A methionine on one of the target's helices lies at the heart of this site, offering a nonpolar surface in otherwise rather polar surroundings. The target is a nuclear transport factor 2 family protein from Corallococcus, and the binder is a helical minibinder of 85 residues.

Target sequence: MRAAAERTQAALAQLPAPKPEDVKSIDSLLKALYDVISGPAGTPRDWARFRSLFHPGATLVPLVHVKAATGLHARPITPDEYVAMGTEVSAAHSFFEKETARQTLGFGDLVQVMSTYETREAQDGPVVAKGVNSLQLFNDGQRWWVMHIVWLDEQTAGIKVPKDLTRK

Starting binder: GDKELAEKLLELAEEAVDKMEKNPDTPNWVLLQAEIMRRRVRRLLKNKTYTFEKIRAYRDATYRFMKKYGSPEDDDFIKGLEELN

That methionine is M85, and at the start the binder's second helix covers it with W29, L32, Q33 and I36. Around this patch, binder E21 pairs with target R75, binder R39 with target D153, and binder R40 and R43 with target E121. All structures and outcomes here come from computed predictions of the interface, with nothing measured. Each round edits the best binder so far, called the reference, and is judged against it.

## Round 1: W29F

With W29F, predicted affinity increases greatly. The phenylalanine, on helix 2, lies against target E81, A84 and M85, just as the tryptophan does. Nearby, binder L32 gains contact with target R75 and I77, and binder E35 forms a salt bridge to R75, although binder R39 loses its hydrogen bond to target T156. The smaller ring probably lets the helix settle better. This variant becomes the reference.

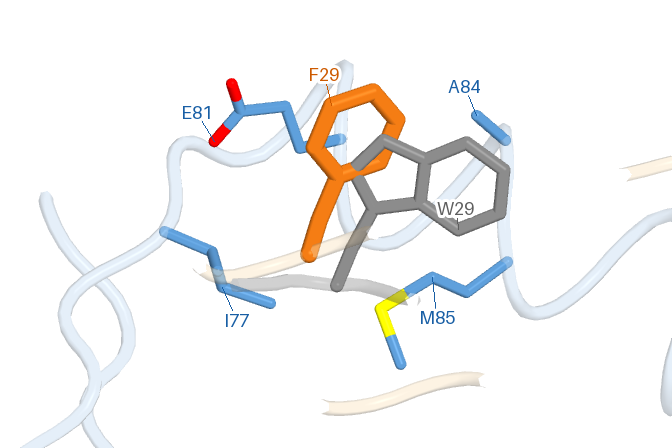
W29F beside target I77, E81, A84 and M85, with the old side chain gray, the new one orange and target residues blue. Only one of the repeated predictions is pictured each time, with dashes for its possible hydrogen bonds; the discussion ignores those that don't recur across predictions.

## Round 2: A61K

A61K is predicted to be very harmful. The alanine on helix 3 rests against target E88, whereas the lysine meets target A92 instead. Binder A57 loses its own contact with A92, and binder F65 leaves target A84. I suspect the long side chain displaces its neighbours, and the reference keeps alanine.

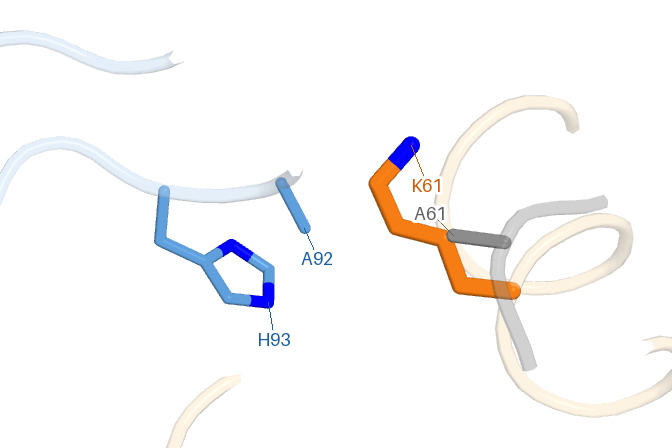
A61K near target A92 and H93, with the old binder superposed on the new pose.

## Round 3: F65I

Predicted affinity decreases sharply with F65I. From helix 3, the phenylalanine spans target A84, M85 and E88, while isoleucine finds no lasting partner. Binder L32 and E35 also let go of target R75. A short, beta-branched side chain apparently cannot reach the surface that the ring covers, so F65 stays.

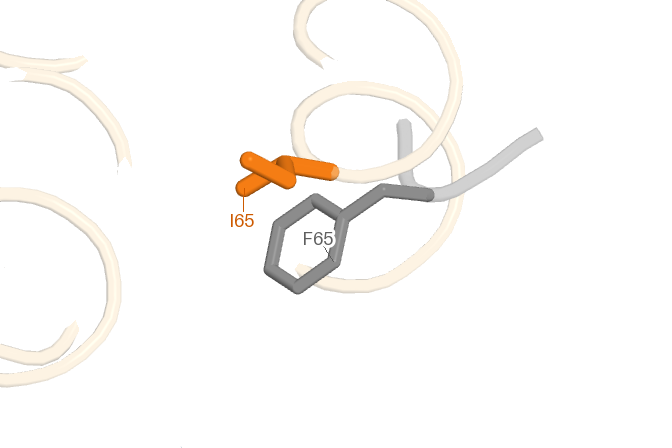
F65I with the old binder laid over the new pose and no target residue near enough to draw.

## Round 4: Y58Q

The edit Y58Q is predicted to be damaging and is set aside. This helix 3 tyrosine touches target A92 and H93 and hydrogen-bonds to the histidine. Glutamine retains only the packing against H93, and binder R40 loses its hydrogen bond to that residue too. The cost may reflect a generally looser fit around the histidine.

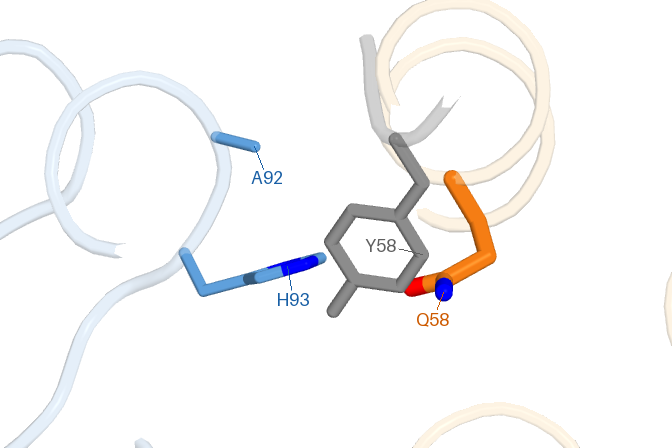
Y58Q beside target A92 and H93.

## Round 5: F65R

F65R brings a large decrease in predicted affinity. Arginine has the length that isoleucine lacks, yet it also makes no stable contact, and binder L32 again comes away from target R75 and I77. Reach alone seems insufficient: a charged group is a poor match for target A84 and M85. The reference is unchanged.

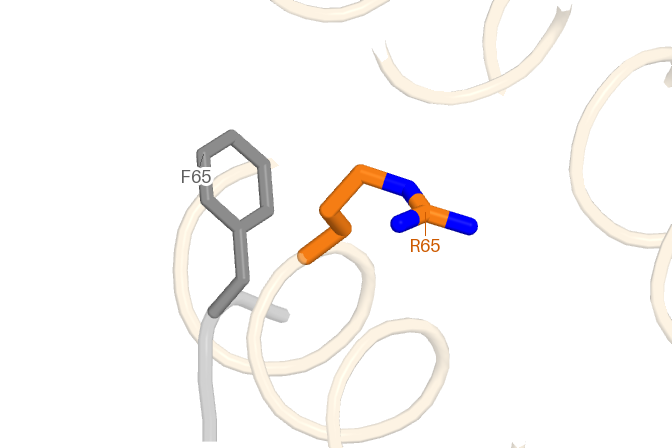
F65R with the old binder aligned to the new pose and no target residue within drawing distance.

## Round 6: F29Y

Adding a hydroxyl through F29Y is predicted to be harmful. Tyrosine keeps the contacts with target E81, A84 and M85 and extends to I77. Farther along the interface, however, binder Y58 loses its packing on target A92 and its hydrogen bond to H93. Like tryptophan, tyrosine may be too large for the binder to seat at its best, and F29 is retained.

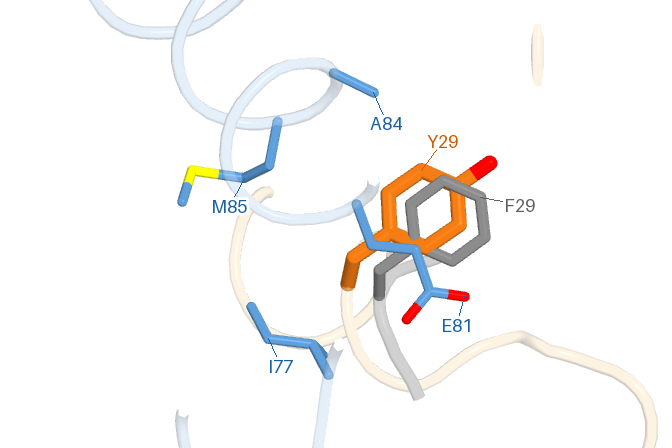
F29Y among target I77, E81, A84 and M85.

## Round 7: A61L

A61L is predicted to be strongly damaging. Leucine touches more of the target than alanine does, adding A92 and H93 to E88. Meanwhile binder L32 loses target R75 and I77, and binder R39 trades a hydrogen bond to target Q155 for one to T156. With both a charged and a nonpolar replacement faring badly, bulk is the likely problem. Alanine remains.

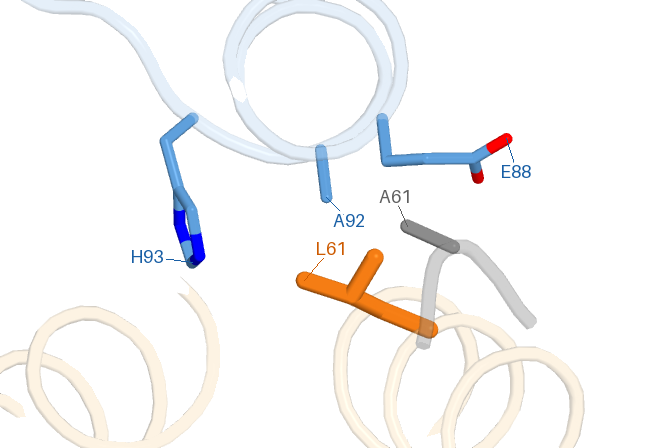
A61L beside target E88, A92 and H93.

## Round 8: R39K

R39K is predicted to be harmless, with no clear gain. At this helix 2 position, lysine preserves the salt bridge to target D153 but drops the hydrogen bond to Q155. That suggests a positive charge is sufficient here. The reference keeps its arginine.

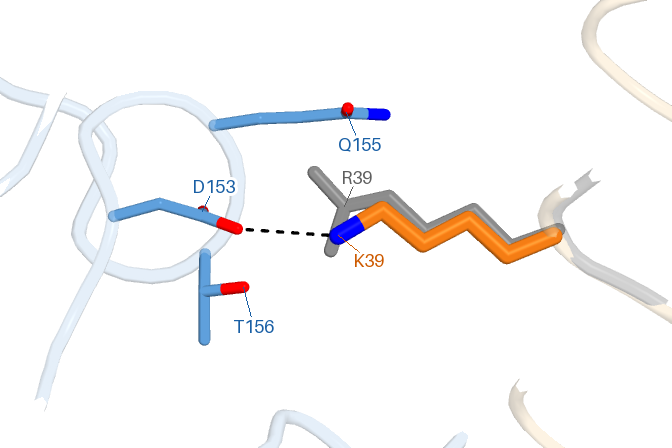
R39K near target D153, Q155 and T156.

## Round 9: Y58R

Predicted affinity is essentially unchanged by Y58R, and the edit is not carried forward. Arginine lies against target H93 without the tyrosine's hydrogen bond or its contact with A92. Glutamine has the same direct contact and fares worse, so that contact does not explain the difference. Perhaps the longer arginine, with its flat guanidinium group, better imitates a ring.

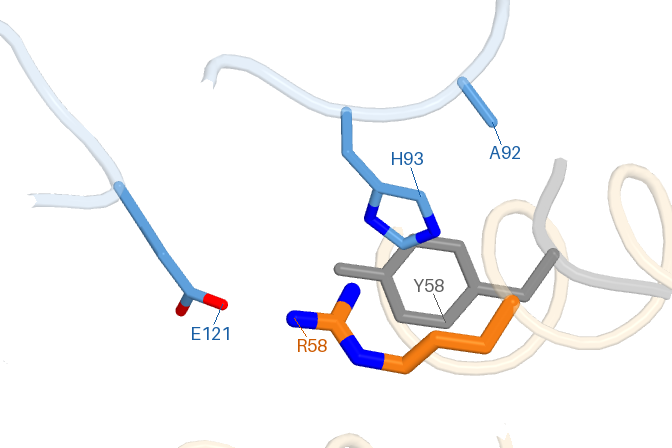
Y58R with target A92, H93 and E121.

## Round 10: R40I

R40I is predicted to be advantageous. The helix 2 arginine both packs against target H93 and hydrogen-bonds to it, and isoleucine keeps just the packing. A compact nonpolar side chain may cover this spot without the cost of stripping water from a charge. The new reference carries W29F+R40I.

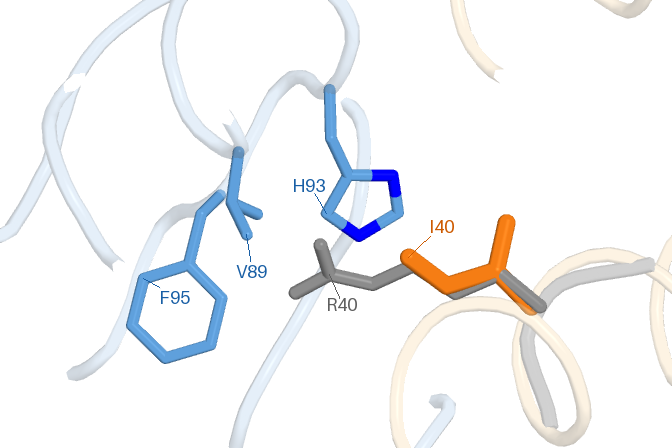
R40I beside target V89, H93 and F95.

## Round 11: A57E

With A57E, predicted affinity holds steady. Either side chain on helix 3 touches target A92, and in the variant binder K54 adds a hydrogen bond to that residue's backbone. Position 57 appears to have room that position 61, a turn away, lacks. The extra bond brings no evident benefit, so A57 stays.

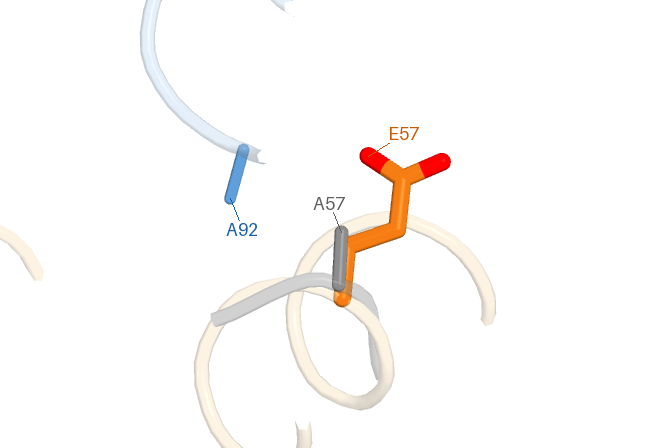
A57E next to target A92.

## Round 12: N28E

N28E is predicted to be tolerated, leaving the design about level with the reference. Near the start of helix 2, asparagine rests on target R75 and P76 and hydrogen-bonds to the P76 backbone. Glutamate replaces all this with a salt bridge to R75, while binder F29 slips off target A84. The gain and losses plausibly cancel, and N28 is kept.

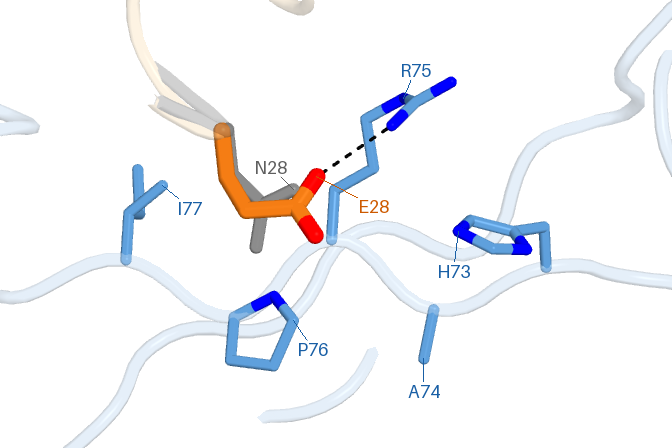
N28E along target H73, A74, R75, P76 and I77.

## Round 13: A61K

A61K, now made in the reference containing I40, decreases predicted affinity steeply. This time the lysine stays on target E88, but binder Q33 loses target M85 and binder R43 loses target V128. No salt bridge appears despite the neighbouring glutamate. Crowding again seems the best explanation, and the edit is discarded.

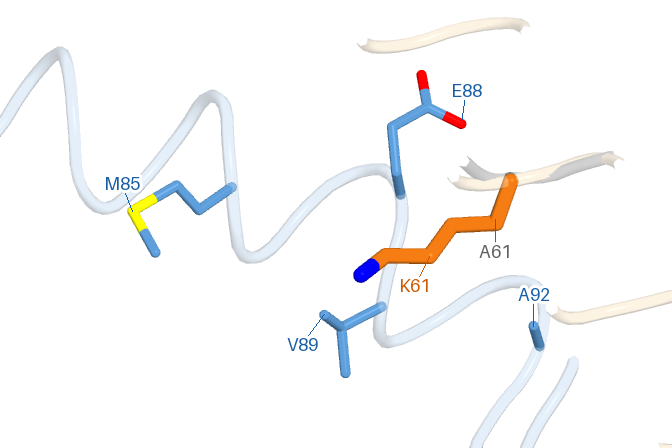
A61K among target M85, E88, V89 and A92.

## Round 14: R43A

The truncation R43A is predicted to be neutral. Alanine gives up the salt bridge from helix 2 to target E121 and the packing against V128, and forms nothing in their place. Water competes well for exposed charges, which may be why this pair contributes so little. The reference retains R43.

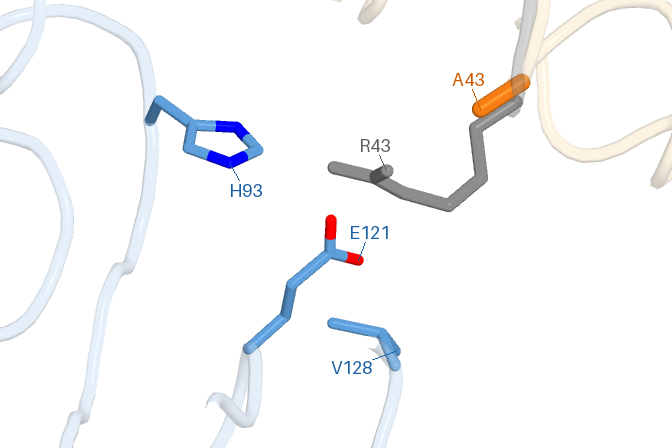
R43A near target H93, E121 and V128.

## Round 15: N28M

N28M leaves predicted affinity about where it is. Methionine keeps the packing on target R75 and P76 without the backbone hydrogen bond, and binder F29 exchanges target A84 for I77. Together with N28E, this suggests the asparagine's hydrogen bond is replaceable. The reference does not change.

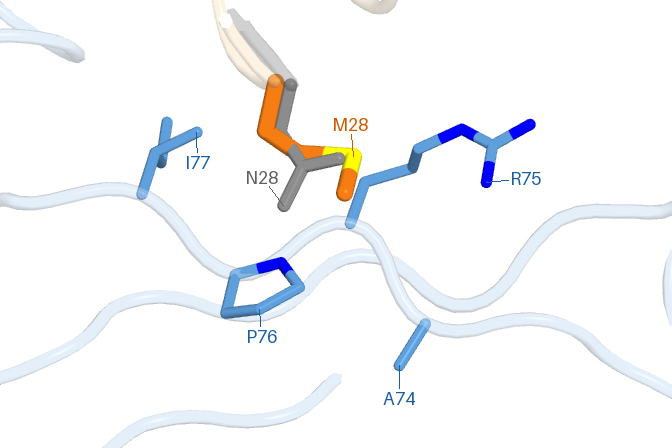
N28M beside target A74, R75, P76 and I77.

## Round 16: F65L

F65L is predicted to be harmful. Leucine holds on to target M85 and E88 but misses A84, and binder Q33 loses M85 as well. The penalty is smaller than those of isoleucine and arginine against the earlier reference, consistent with leucine covering part of the ring's footprint. Phenylalanine stays.

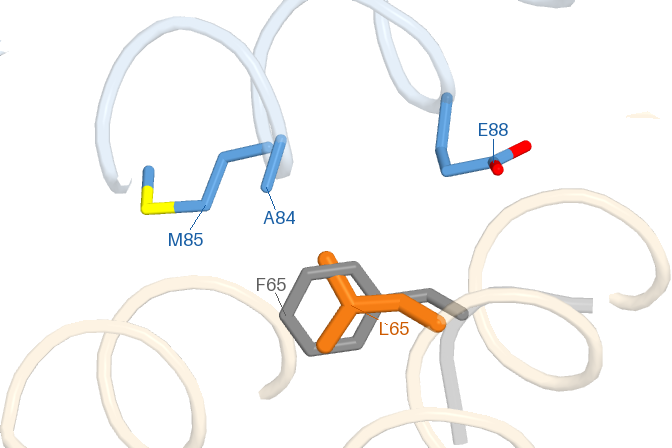
F65L against target A84, M85 and E88.

## Round 17: E35G

The edit E35G is predicted to be harmless, though no improvement, and is not adopted. Glycine removes this helix 2 position's packing and salt bridge with target R75. Binder E21 also loses its bridge to R75, and binder L32 parts from target I77. Since glycine tends to weaken helices too, the tolerance suggests these charge pairs add little.

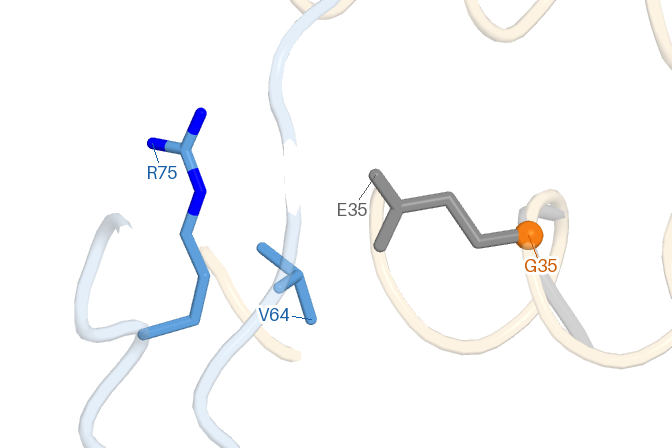
E35G near target V64 and R75.

## Round 18: F29H

With F29H, predicted affinity shows no real change. Histidine lies against target E81 and M85 but loses A84, and binder Q33 comes off M85. A compact ring apparently serves even when it is polar, which fits size being the trouble with tryptophan and tyrosine. The reference keeps F29.

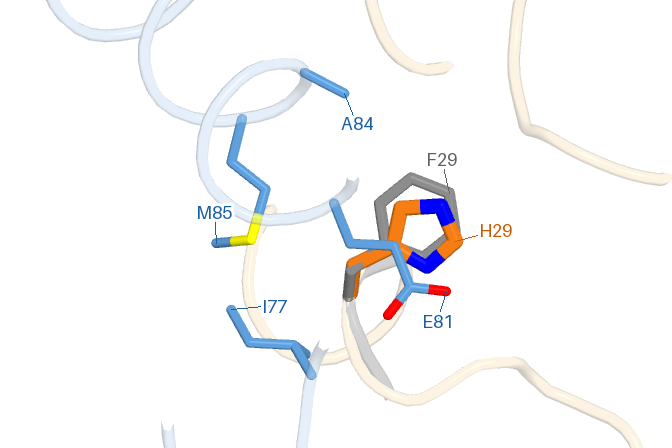
F29H beside target I77, E81, A84 and M85.

## The final design

The best design is W29F+R40I, with a confidently modelled interface and a predicted affinity far above that of the start.

Final binder: GDKELAEKLLELAEEAVDKMEKNPDTPNFVLLQAEIMRRIVRRLLKNKTYTFEKIRAYRDATYRFMKKYGSPEDDDFIKGLEELN

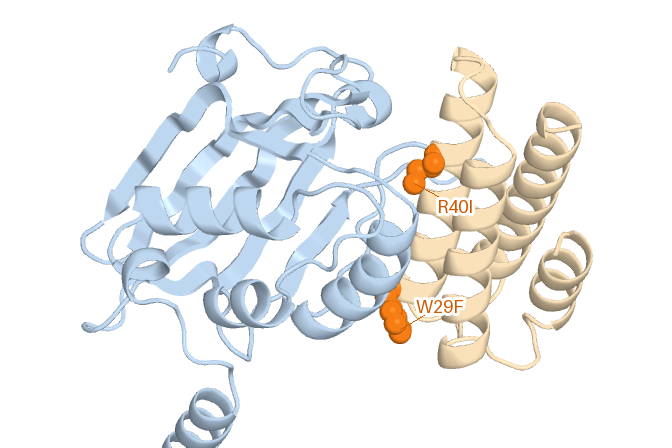
The whole final complex, with the target pale blue, the binder pale orange and the side chains changed by W29F+R40I as orange spheres.

## What this target wants

The predictions favor a binder that covers target M85 and its helical neighbours with well-fitted rings. Binder position 29 does best with a compact one, phenylalanine or histidine, and position 65 with phenylalanine. Binder L32 and Q33 complete this patch, though no edit tests them. Beside target H93, the predictions prefer isoleucine to arginine at binder position 40, and tyrosine or arginine to glutamine at 58.

The surrounding positions are more forgiving. Binder position 39 accepts either lysine or arginine opposite target D153, and 28, 35, 43 and 57 tolerate the replacements tried, at least one at a time. What the predictions disfavor is bulk in place of alanine at 61, a larger ring at 29, and an aliphatic or charged substitute at 65. On this surface, a close fit against the target's helix appears to matter more than extra hydrogen bonds or salt bridges.